# Side-chain swaps in a nanobody against RNA polymerase subunit omega

Target, the omega subunit of bacterial DNA-directed RNA polymerase: MARVTVEDCLDKVETRFDLVVLASMRANKILKNGYSESMENEKKEKATVVALREIAESEITSEQILRNEIEG

Starting binder, a 116-residue nanobody: QVQLQESGGGLVQAGGSLRLSCVASGRSLSNFIMVWFRQAPGKERKFVAAIYRSLVAYAESVKGRFTISRDNAKNTVHLQMNSLKPEDTAVYYCHSFPIGSSEEYWGKGTQVTVSS

Co-folded model of the target and the binder:
């Protein structure tokens, strides 16, 4: 599946606003690092789409994203 | 500007509990990441717990024993510390920053001492 929706992520977060913030934090980290494991380097996707897929598939948790924002 | 004031520290025997509070003034905390750090004498400040809206994170050493929560109406963040151990002895600092900003604020700290 090439598409991730907000509905795919709703059981991982309390609100859509939290999801947007969480995905933005993760996407910024992806852009800083140049890739994430889920990109597999075969596709050039927007970091936001990669972040949403990671959250939806439980490849990264809200706790991990928040902790990365704090610790860098 | 944001000013942070911690309270609730003290001396407690191992196995005991304490509840720390961090009250913010100046601005609403709802759009800030609120963090507890702790620093033992001669050591680096270490992450304990964080909260942003409904999202929480904990250091592995405190999971299951500490609970962070927030009361937006009182502009306050709490850290409930249960099953305290001597290694939890430290000054506990409240730290706050908005996402995507270089702004950051620190409280003056509150001492927690856990005796064996």
């Amino acid at each position: 599946m090439a598409r991730v929706t907000v509905e795919d992520c709703l059981d991982k977060v309390e609100t859509r606003f939290d999801l947007v913030v969480l995905a933005s934090m993760r996407a910024n980290k992806i852009l800083k690092n140049g890739y994430s494991e889920s990109m597999e380097n075969e596709k050039k996707e927007k970091a936001t789409v990669v972040a949403l897929r990671e959250i939806a598939e439980s490849e990264i948790t809200s706790e991990q994203i928040l902790r990365n924002e704090i610790e860098g | 500007q944001v000013q942070l004031q911690e309270s609730g520290g003290g001396l407690v025997q191992a196995g005991g509990s304490l509840r720390l509070s961090c009250v913010a003034s100046g601005r609403s905390l709802s759009n800030f990441i609120m963090v507890w750090f702790r620093q033992a004498p001669g050591k680096e400040r270490k992450f304990v717990a964080a909260i942003y809206r409904s999202l929480v994170a904990y250091a592995e050493s405190v999971k299951g024993r500490f609970t962070i929560s927030r009361d937006n109406a009182k502009n306050t963040v709490h850290l409930q510390m249960n099953s305290l151990k001597p290694e939890d002895t430290a000054v506990y600092y409240c730290h706050s920053f908005p996402i995507g900003s270089s702004e950051e604020y620190w409280g003056k700290g509150t001492q927690v001492t856990v005796s064996s």

The site spans two helical stretches of the target, F17 to N28 and S62 to E71, plus loop residue E14. It mixes hydrophobic side chains with charged, mostly acidic ones.

All structures and binding effects here come from computation, not experiment. Numbering is sequential along each chain, with no antibody scheme. Swaps are always in the binder, and each mutant builds on the best design so far, initially the starting nanobody, which cannot be placed reliably on the target.

## V35L, A50K, R53G and F97N

These swaps span all three binding loops, CDR1 to CDR3, where no contacts can yet be assigned. The predicted verdict is weaker binding. The mutant's placement is also uncertain, so no swap can be singled out.

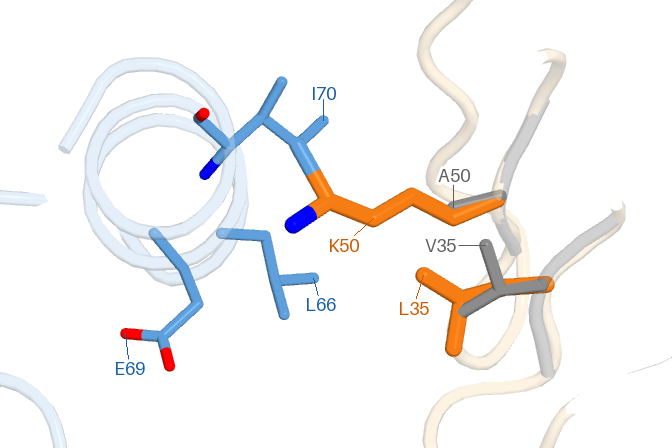
A50K and V35L near target L66, E69 and I70, with the old binder overlaid on the new pose, old side chains gray, new ones orange and target residues blue. Throughout, dashed lines are the polar contacts of just the one model drawn; only those that persist from model to model count as bonds in the text.

## R53K

CDR2's R53 has no known partner. Once it becomes lysine, the binder is expected to grip more loosely than the starting design. The positive charge remains, and no dependable pose emerges to explain the loss.

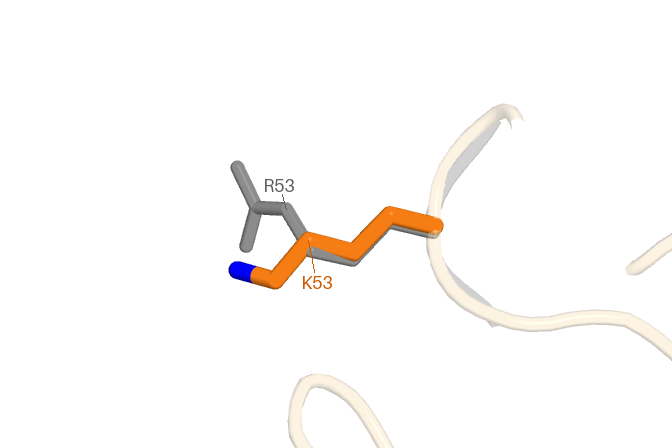
R53K, with the old binder overlaid on the new pose and no target residue close enough to draw.

## S54G

Neighboring S54 also lacks assigned contacts. If glycine replaces it, binding is predicted to weaken. The pose remains unresolved, though added loop flexibility could be a cost.

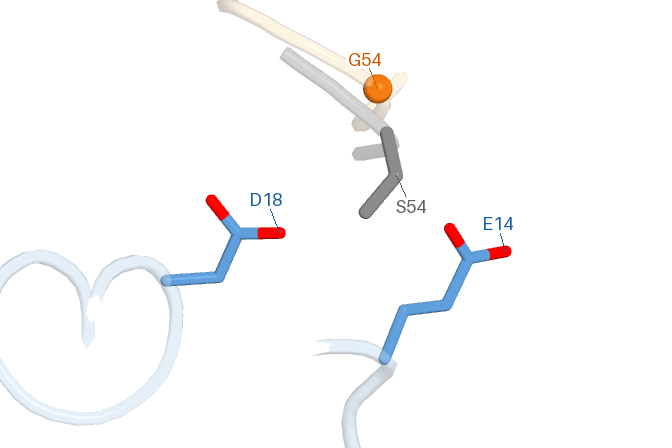
S54G near target E14 and D18.

## I33V, S54G and F97I

Each loop gets a smaller side chain at a position without established contacts. Together, these swaps reduce predicted binding. Placement stays uncertain, and S54G was already unfavorable alone.

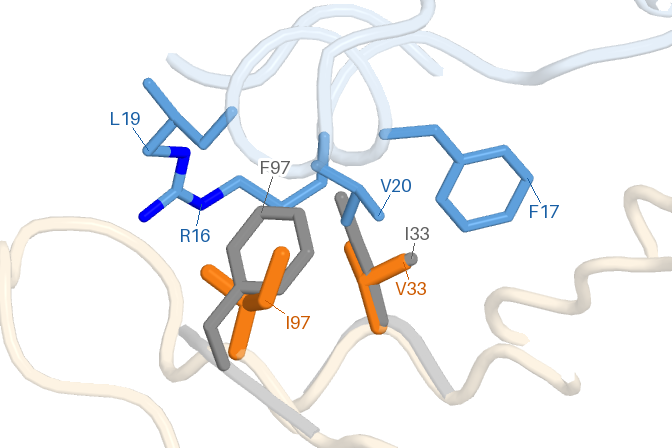
I33V and F97I near target R16, F17, L19 and V20, with the old binder overlaid on the new pose.

## R53G and S54N

Two CDR2 residues without known partners become glycine and asparagine. The computed verdict is worse binding. No trustworthy interface appears to show why.

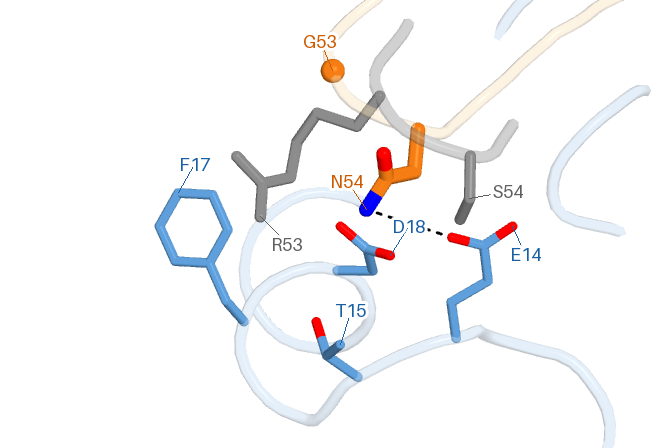
S54N and R53G near target E14, T15, F17 and D18.

## R53F

The still unplaced R53 trades its charge for an aromatic ring. With this swap, the binder is predicted to grip more tightly, and the mutant becomes the best design so far. A credible pose appears, with F53 against target F17 and V21. This hydrophobic patch probably suits a ring better than a charge.

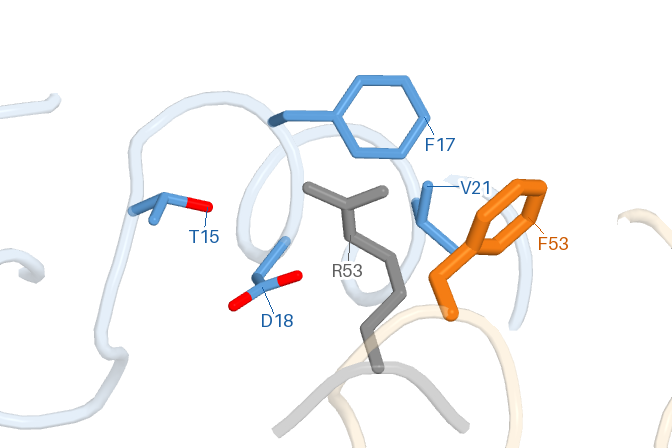
R53F near target T15, F17, D18 and V21.

## L55V

In CDR2, L55 rests on target D18 and L22. If it shortens to valine, predicted binding stays about the same, so leucine is retained. V55 adds target S62 and L66, while binder I33 reaches E69 and binder Y58 forms a backbone hydrogen bond to R67. Extra contacts need not mean extra affinity.

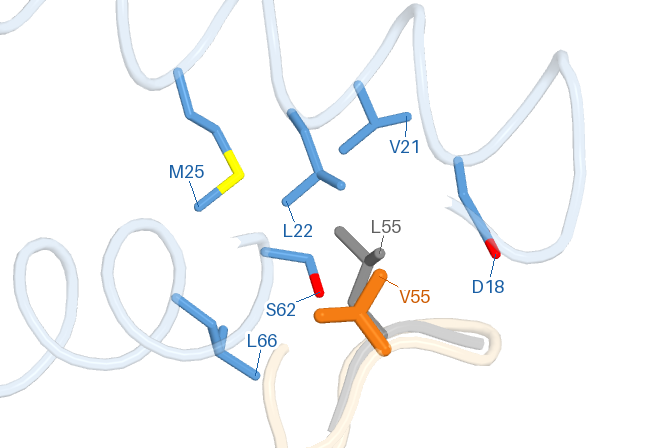
L55V near target D18, L22, S62 and L66.

## A57P

CDR2's A57 nestles against target E63, L66 and R67. In this binder, proline reduces predicted binding. The pose becomes unreliable, perhaps because proline constrains the backbone and removes its amide hydrogen at a close approach to the target.

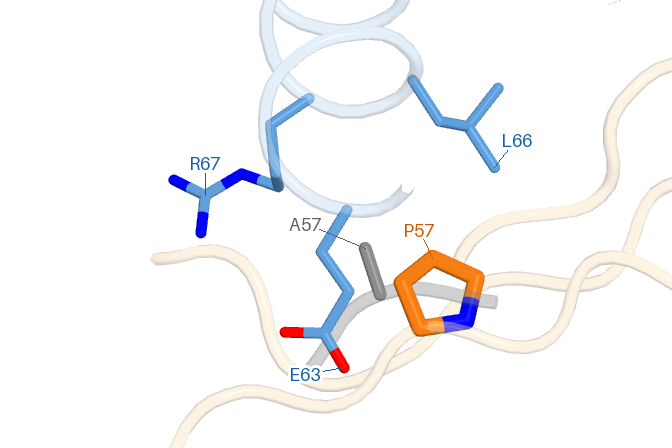
A57P near target E63, L66 and R67.

## I33L, V35T and L55R

In CDR1, I33 contacts target L66 and I70, and V35 also meets I70; L55 lies against D18 and L22. The predicted verdict is much worse binding. The mutant has no settled placement. Adding polarity and charge to hydrophobic contacts is a plausible cause, though the swaps cannot be separated.

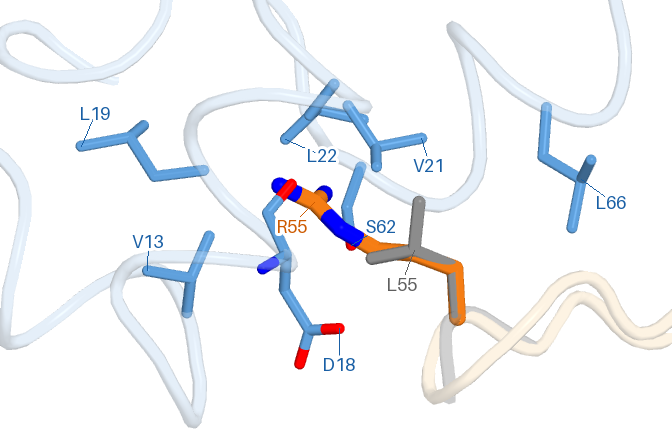
L55R near target D18, V21, L22 and L66, with the mutant overlaid on the earlier pose.

## F53M

F53 covers target F17 and V21. Once it becomes methionine, the modelled grip is looser. M53 keeps only F17, and binder A50 loses target L66. A flexible chain seems to cover this patch less well than a broad ring.

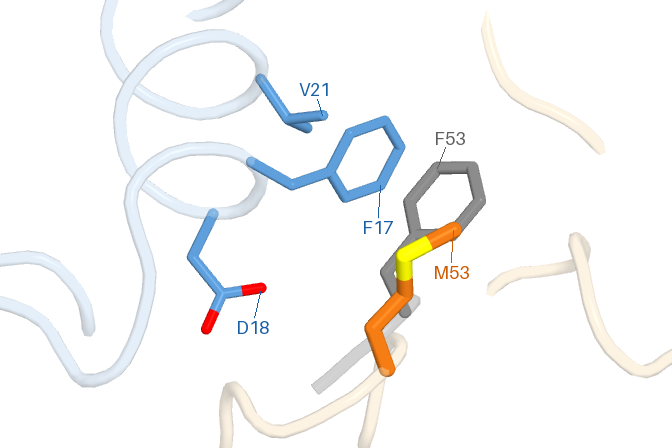
F53M near target F17, D18 and V21.

## Y52V, A57I and I99W

CDR2's Y52 touches target V21 and M25, A57 meets E63, L66 and R67, and CDR3's I99 touches M25. If these swaps are introduced, predicted binding falls sharply. No reliable pose survives. Crowding at 57 or 99, or a gap at 52, could be responsible.

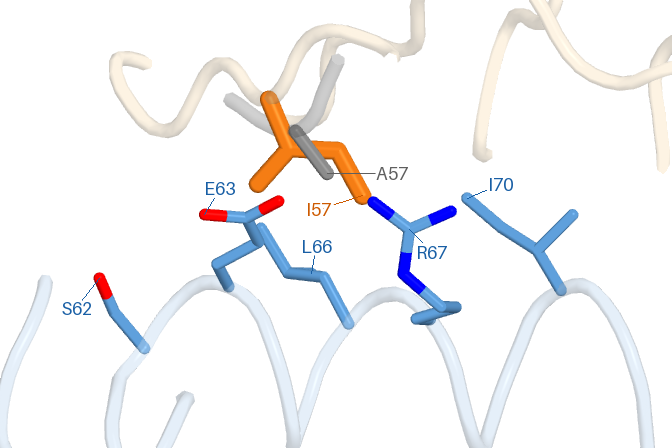
A57I near target E63, L66, R67 and I70.

## S54R, V56T and I99F

S54 hydrogen-bonds to target D18, V56 grazes E63 and L66, and I99 contacts M25. Together, the swaps boost predicted binding, and all are carried forward.

R54 forms a salt bridge with target E14, T56 remains peripheral, and F99 spreads across S24, M25, N28 and E69. Binder I33 exchanges L66 for E69. Charge pairing and broader coverage may both help, but this mutant cannot divide the credit.

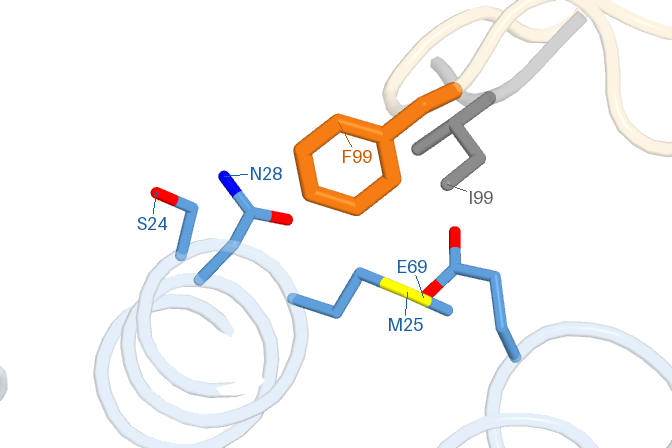
I99F near target S24, M25, N28 and E69.

## F53S, T56F, F97W and F99Y

F53 covers target F17 and V21, T56 brushes E63 and L66, F97 meets I70, and F99 spans S24, M25, N28 and E69. The computed verdict is far weaker binding.

S53 only skims F17 and D18, while F56 and W97 add no partners. Y99 keeps M25 and E69 and hydrogen-bonds to N28, but loses S24. Removing the ring at 53 is a likely contributor.

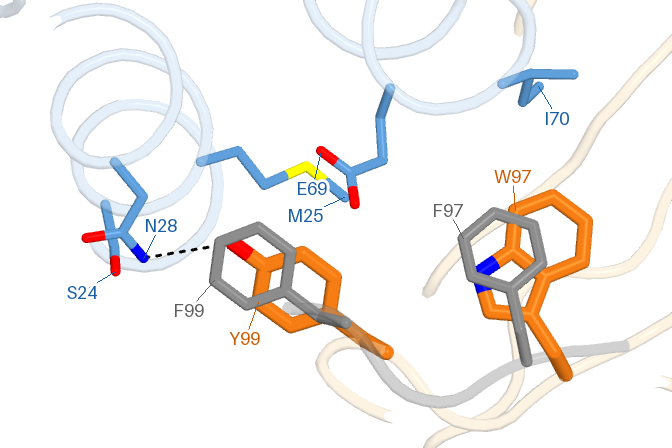
F99Y and F97W near target S24, M25, N28, E69 and I70.

## Y52H, T56I, Y58K and F97I

Y52 lies against target V21 and M25, T56 is marginal, Y58 makes a backbone hydrogen bond to E63, and F97 touches I70. With these swaps, the expected grip is looser than in the best design so far.

H52 only brushes V21, M25 and L66, while the other swapped positions keep their contacts. Binder I33 regains L66, but F99 loses N28. Poorer packing at 52 and 99 may explain the decline.

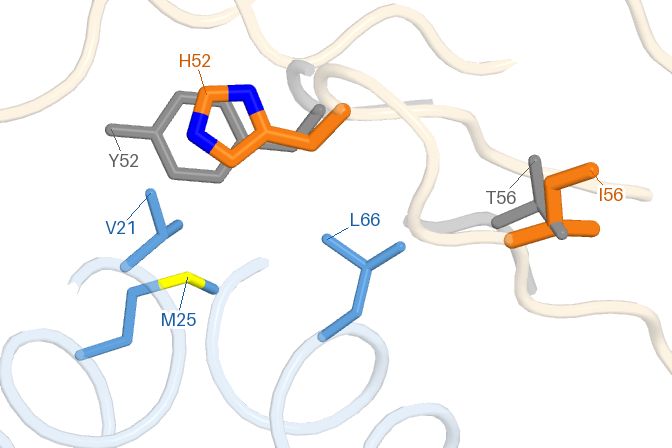
Y52H and T56I near target V21, M25 and L66.

## Y52L, L55V, F97Y and P98I

Y52 contacts target V21 and M25, L55 now meets D18, V21 and L22, F97 touches I70, and P98 has no lasting partner. If all four change, binding is predicted to improve, making this the best design so far.

L52 bridges target M25 and L66, V55 shifts to S62 and L66, and Y97 keeps I70 while touching and hydrogen-bonding to E69. I98 makes no stable contact. Binder F53 adds D18 and R54 nestles against E14, although binder I33 loses I70, F47 loses R67 and A57 loses E63. The hydrogen bond and repacking around L66 plausibly help, but neither is isolated.

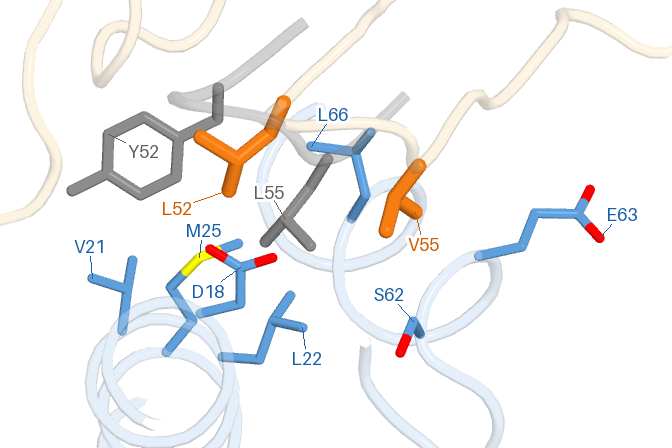
L55V and Y52L near target V21, L22, M25, S62 and L66.

## L52D, F53Y, Y97Q and F99Y

L52 bridges target M25 and L66, F53 covers F17, D18 and V21, Y97 engages E69 and I70, and F99 spans S24, M25, N28 and E69. These swaps greatly reduce predicted binding. The pose becomes uncertain. Every swap adds polarity, and burying aspartate between hydrophobic residues could be especially costly.

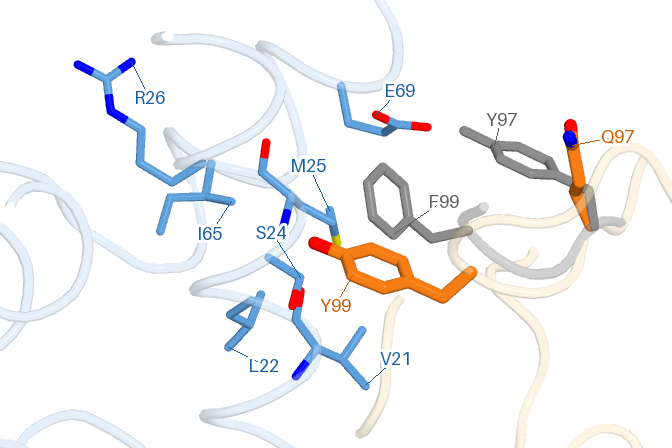
F99Y and Y97Q near target S24, M25 and E69, with the mutant overlaid on the earlier pose.

## F99I

F99, lying across target S24, M25, N28 and E69, reverts to isoleucine. The predicted verdict is much weaker binding. I99 keeps M25 and E69 but misses S24 and N28, while binder I33 picks up L66. This lone swap shows that the position matters, probably because the ring reaches farther along the helix.

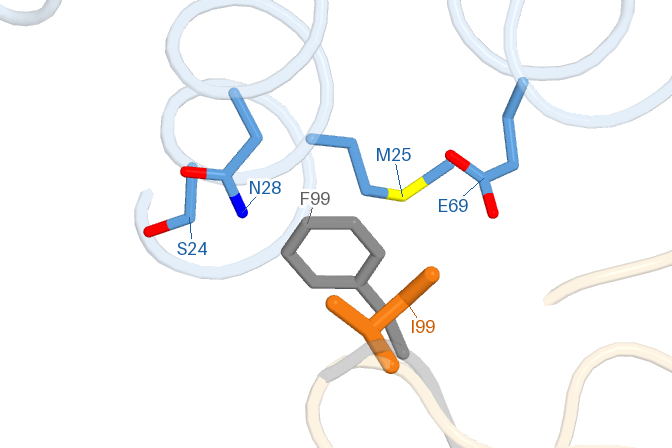
F99I near target S24, M25, N28 and E69.

## F32D and E103P

Neither CDR1's F32 nor CDR3's E103 touches the target consistently. Once both change, the modelled grip tightens, and both swaps are kept. The new residues also stay off the target, though binder I33 gains M25. An indirect effect on loop shape is possible, but the contacts do not establish the cause.

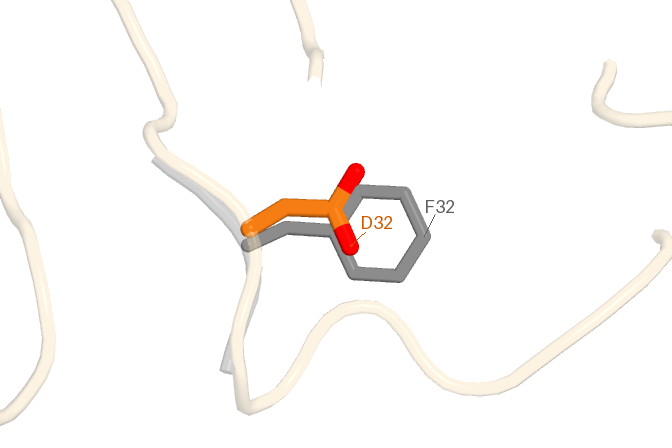
F32D, with no target residue close enough to draw.

## N31R, V55Q and Y97I

CDR1's N31 touches target F17, V55 meets S62 and L66, and Y97 engages E69 and I70. If these swaps are made, predicted binding weakens greatly.

R31 keeps F17, but Q55 loses L66 and I97 makes no persistent contact. Binder I33 trades M25 for L66 and I70, and F99 loses N28. The lost tyrosine interactions and hydrophobic contact at 55 are likely contributors.

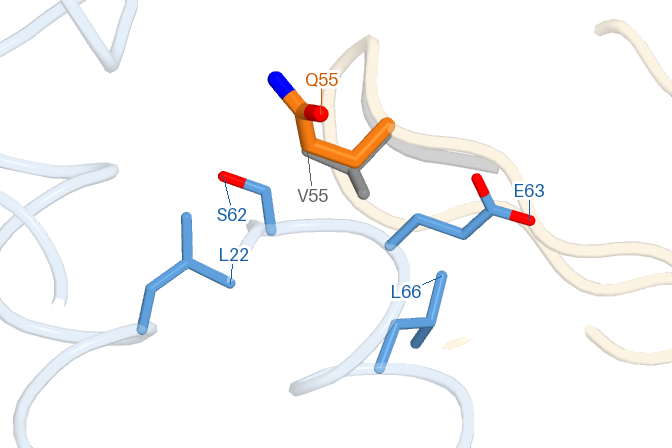
V55Q near target L22, S62, E63 and L66.

## The best design overall

The best design carries F32D, Y52L, R53F, S54R, L55V, V56T, F97Y, P98I, I99F and E103P. Its predicted binding is far better than at the start, with moderate confidence in the interface.

Final sequence: QVQLQESGGGLVQAGGSLRLSCVASGRSLSNDIMVWFRQAPGKERKFVAAILFRVTAYAESVKGRFTISRDNAKNTVHLQMNSLKPEDTAVYYCHSYIFGSSPEYWGKGTQVTVSS

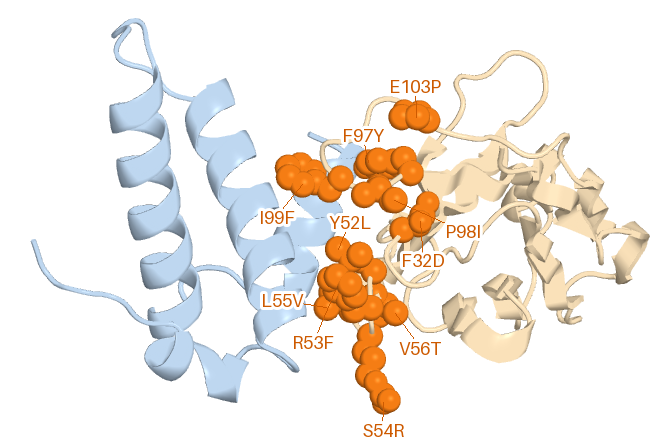
The final complex, with the target pale blue, the binder pale orange and side chains that differ from the start as orange spheres.

## What this target wants

The predictions most clearly favor phenylalanine at binder position 53, against target F17 and V21, and at 99, across S24, M25, N28 and E69. Between them, they favor aliphatic residues at 52 and 55 around L66, with alanine at 57. Binder I33, V35 and framework F47 extend the contact over M25 and E69 to E71.

With support only from combined swaps, they also favor R54 paired with target E14 and Y97 hydrogen-bonded to E69. Binder K63 remains near target R67, a possible charge repulsion left untested.

The predictions argue against replacing either phenylalanine with a nonaromatic side chain, against proline at 57 and, more tentatively, against polar or charged residues at 52 and 55.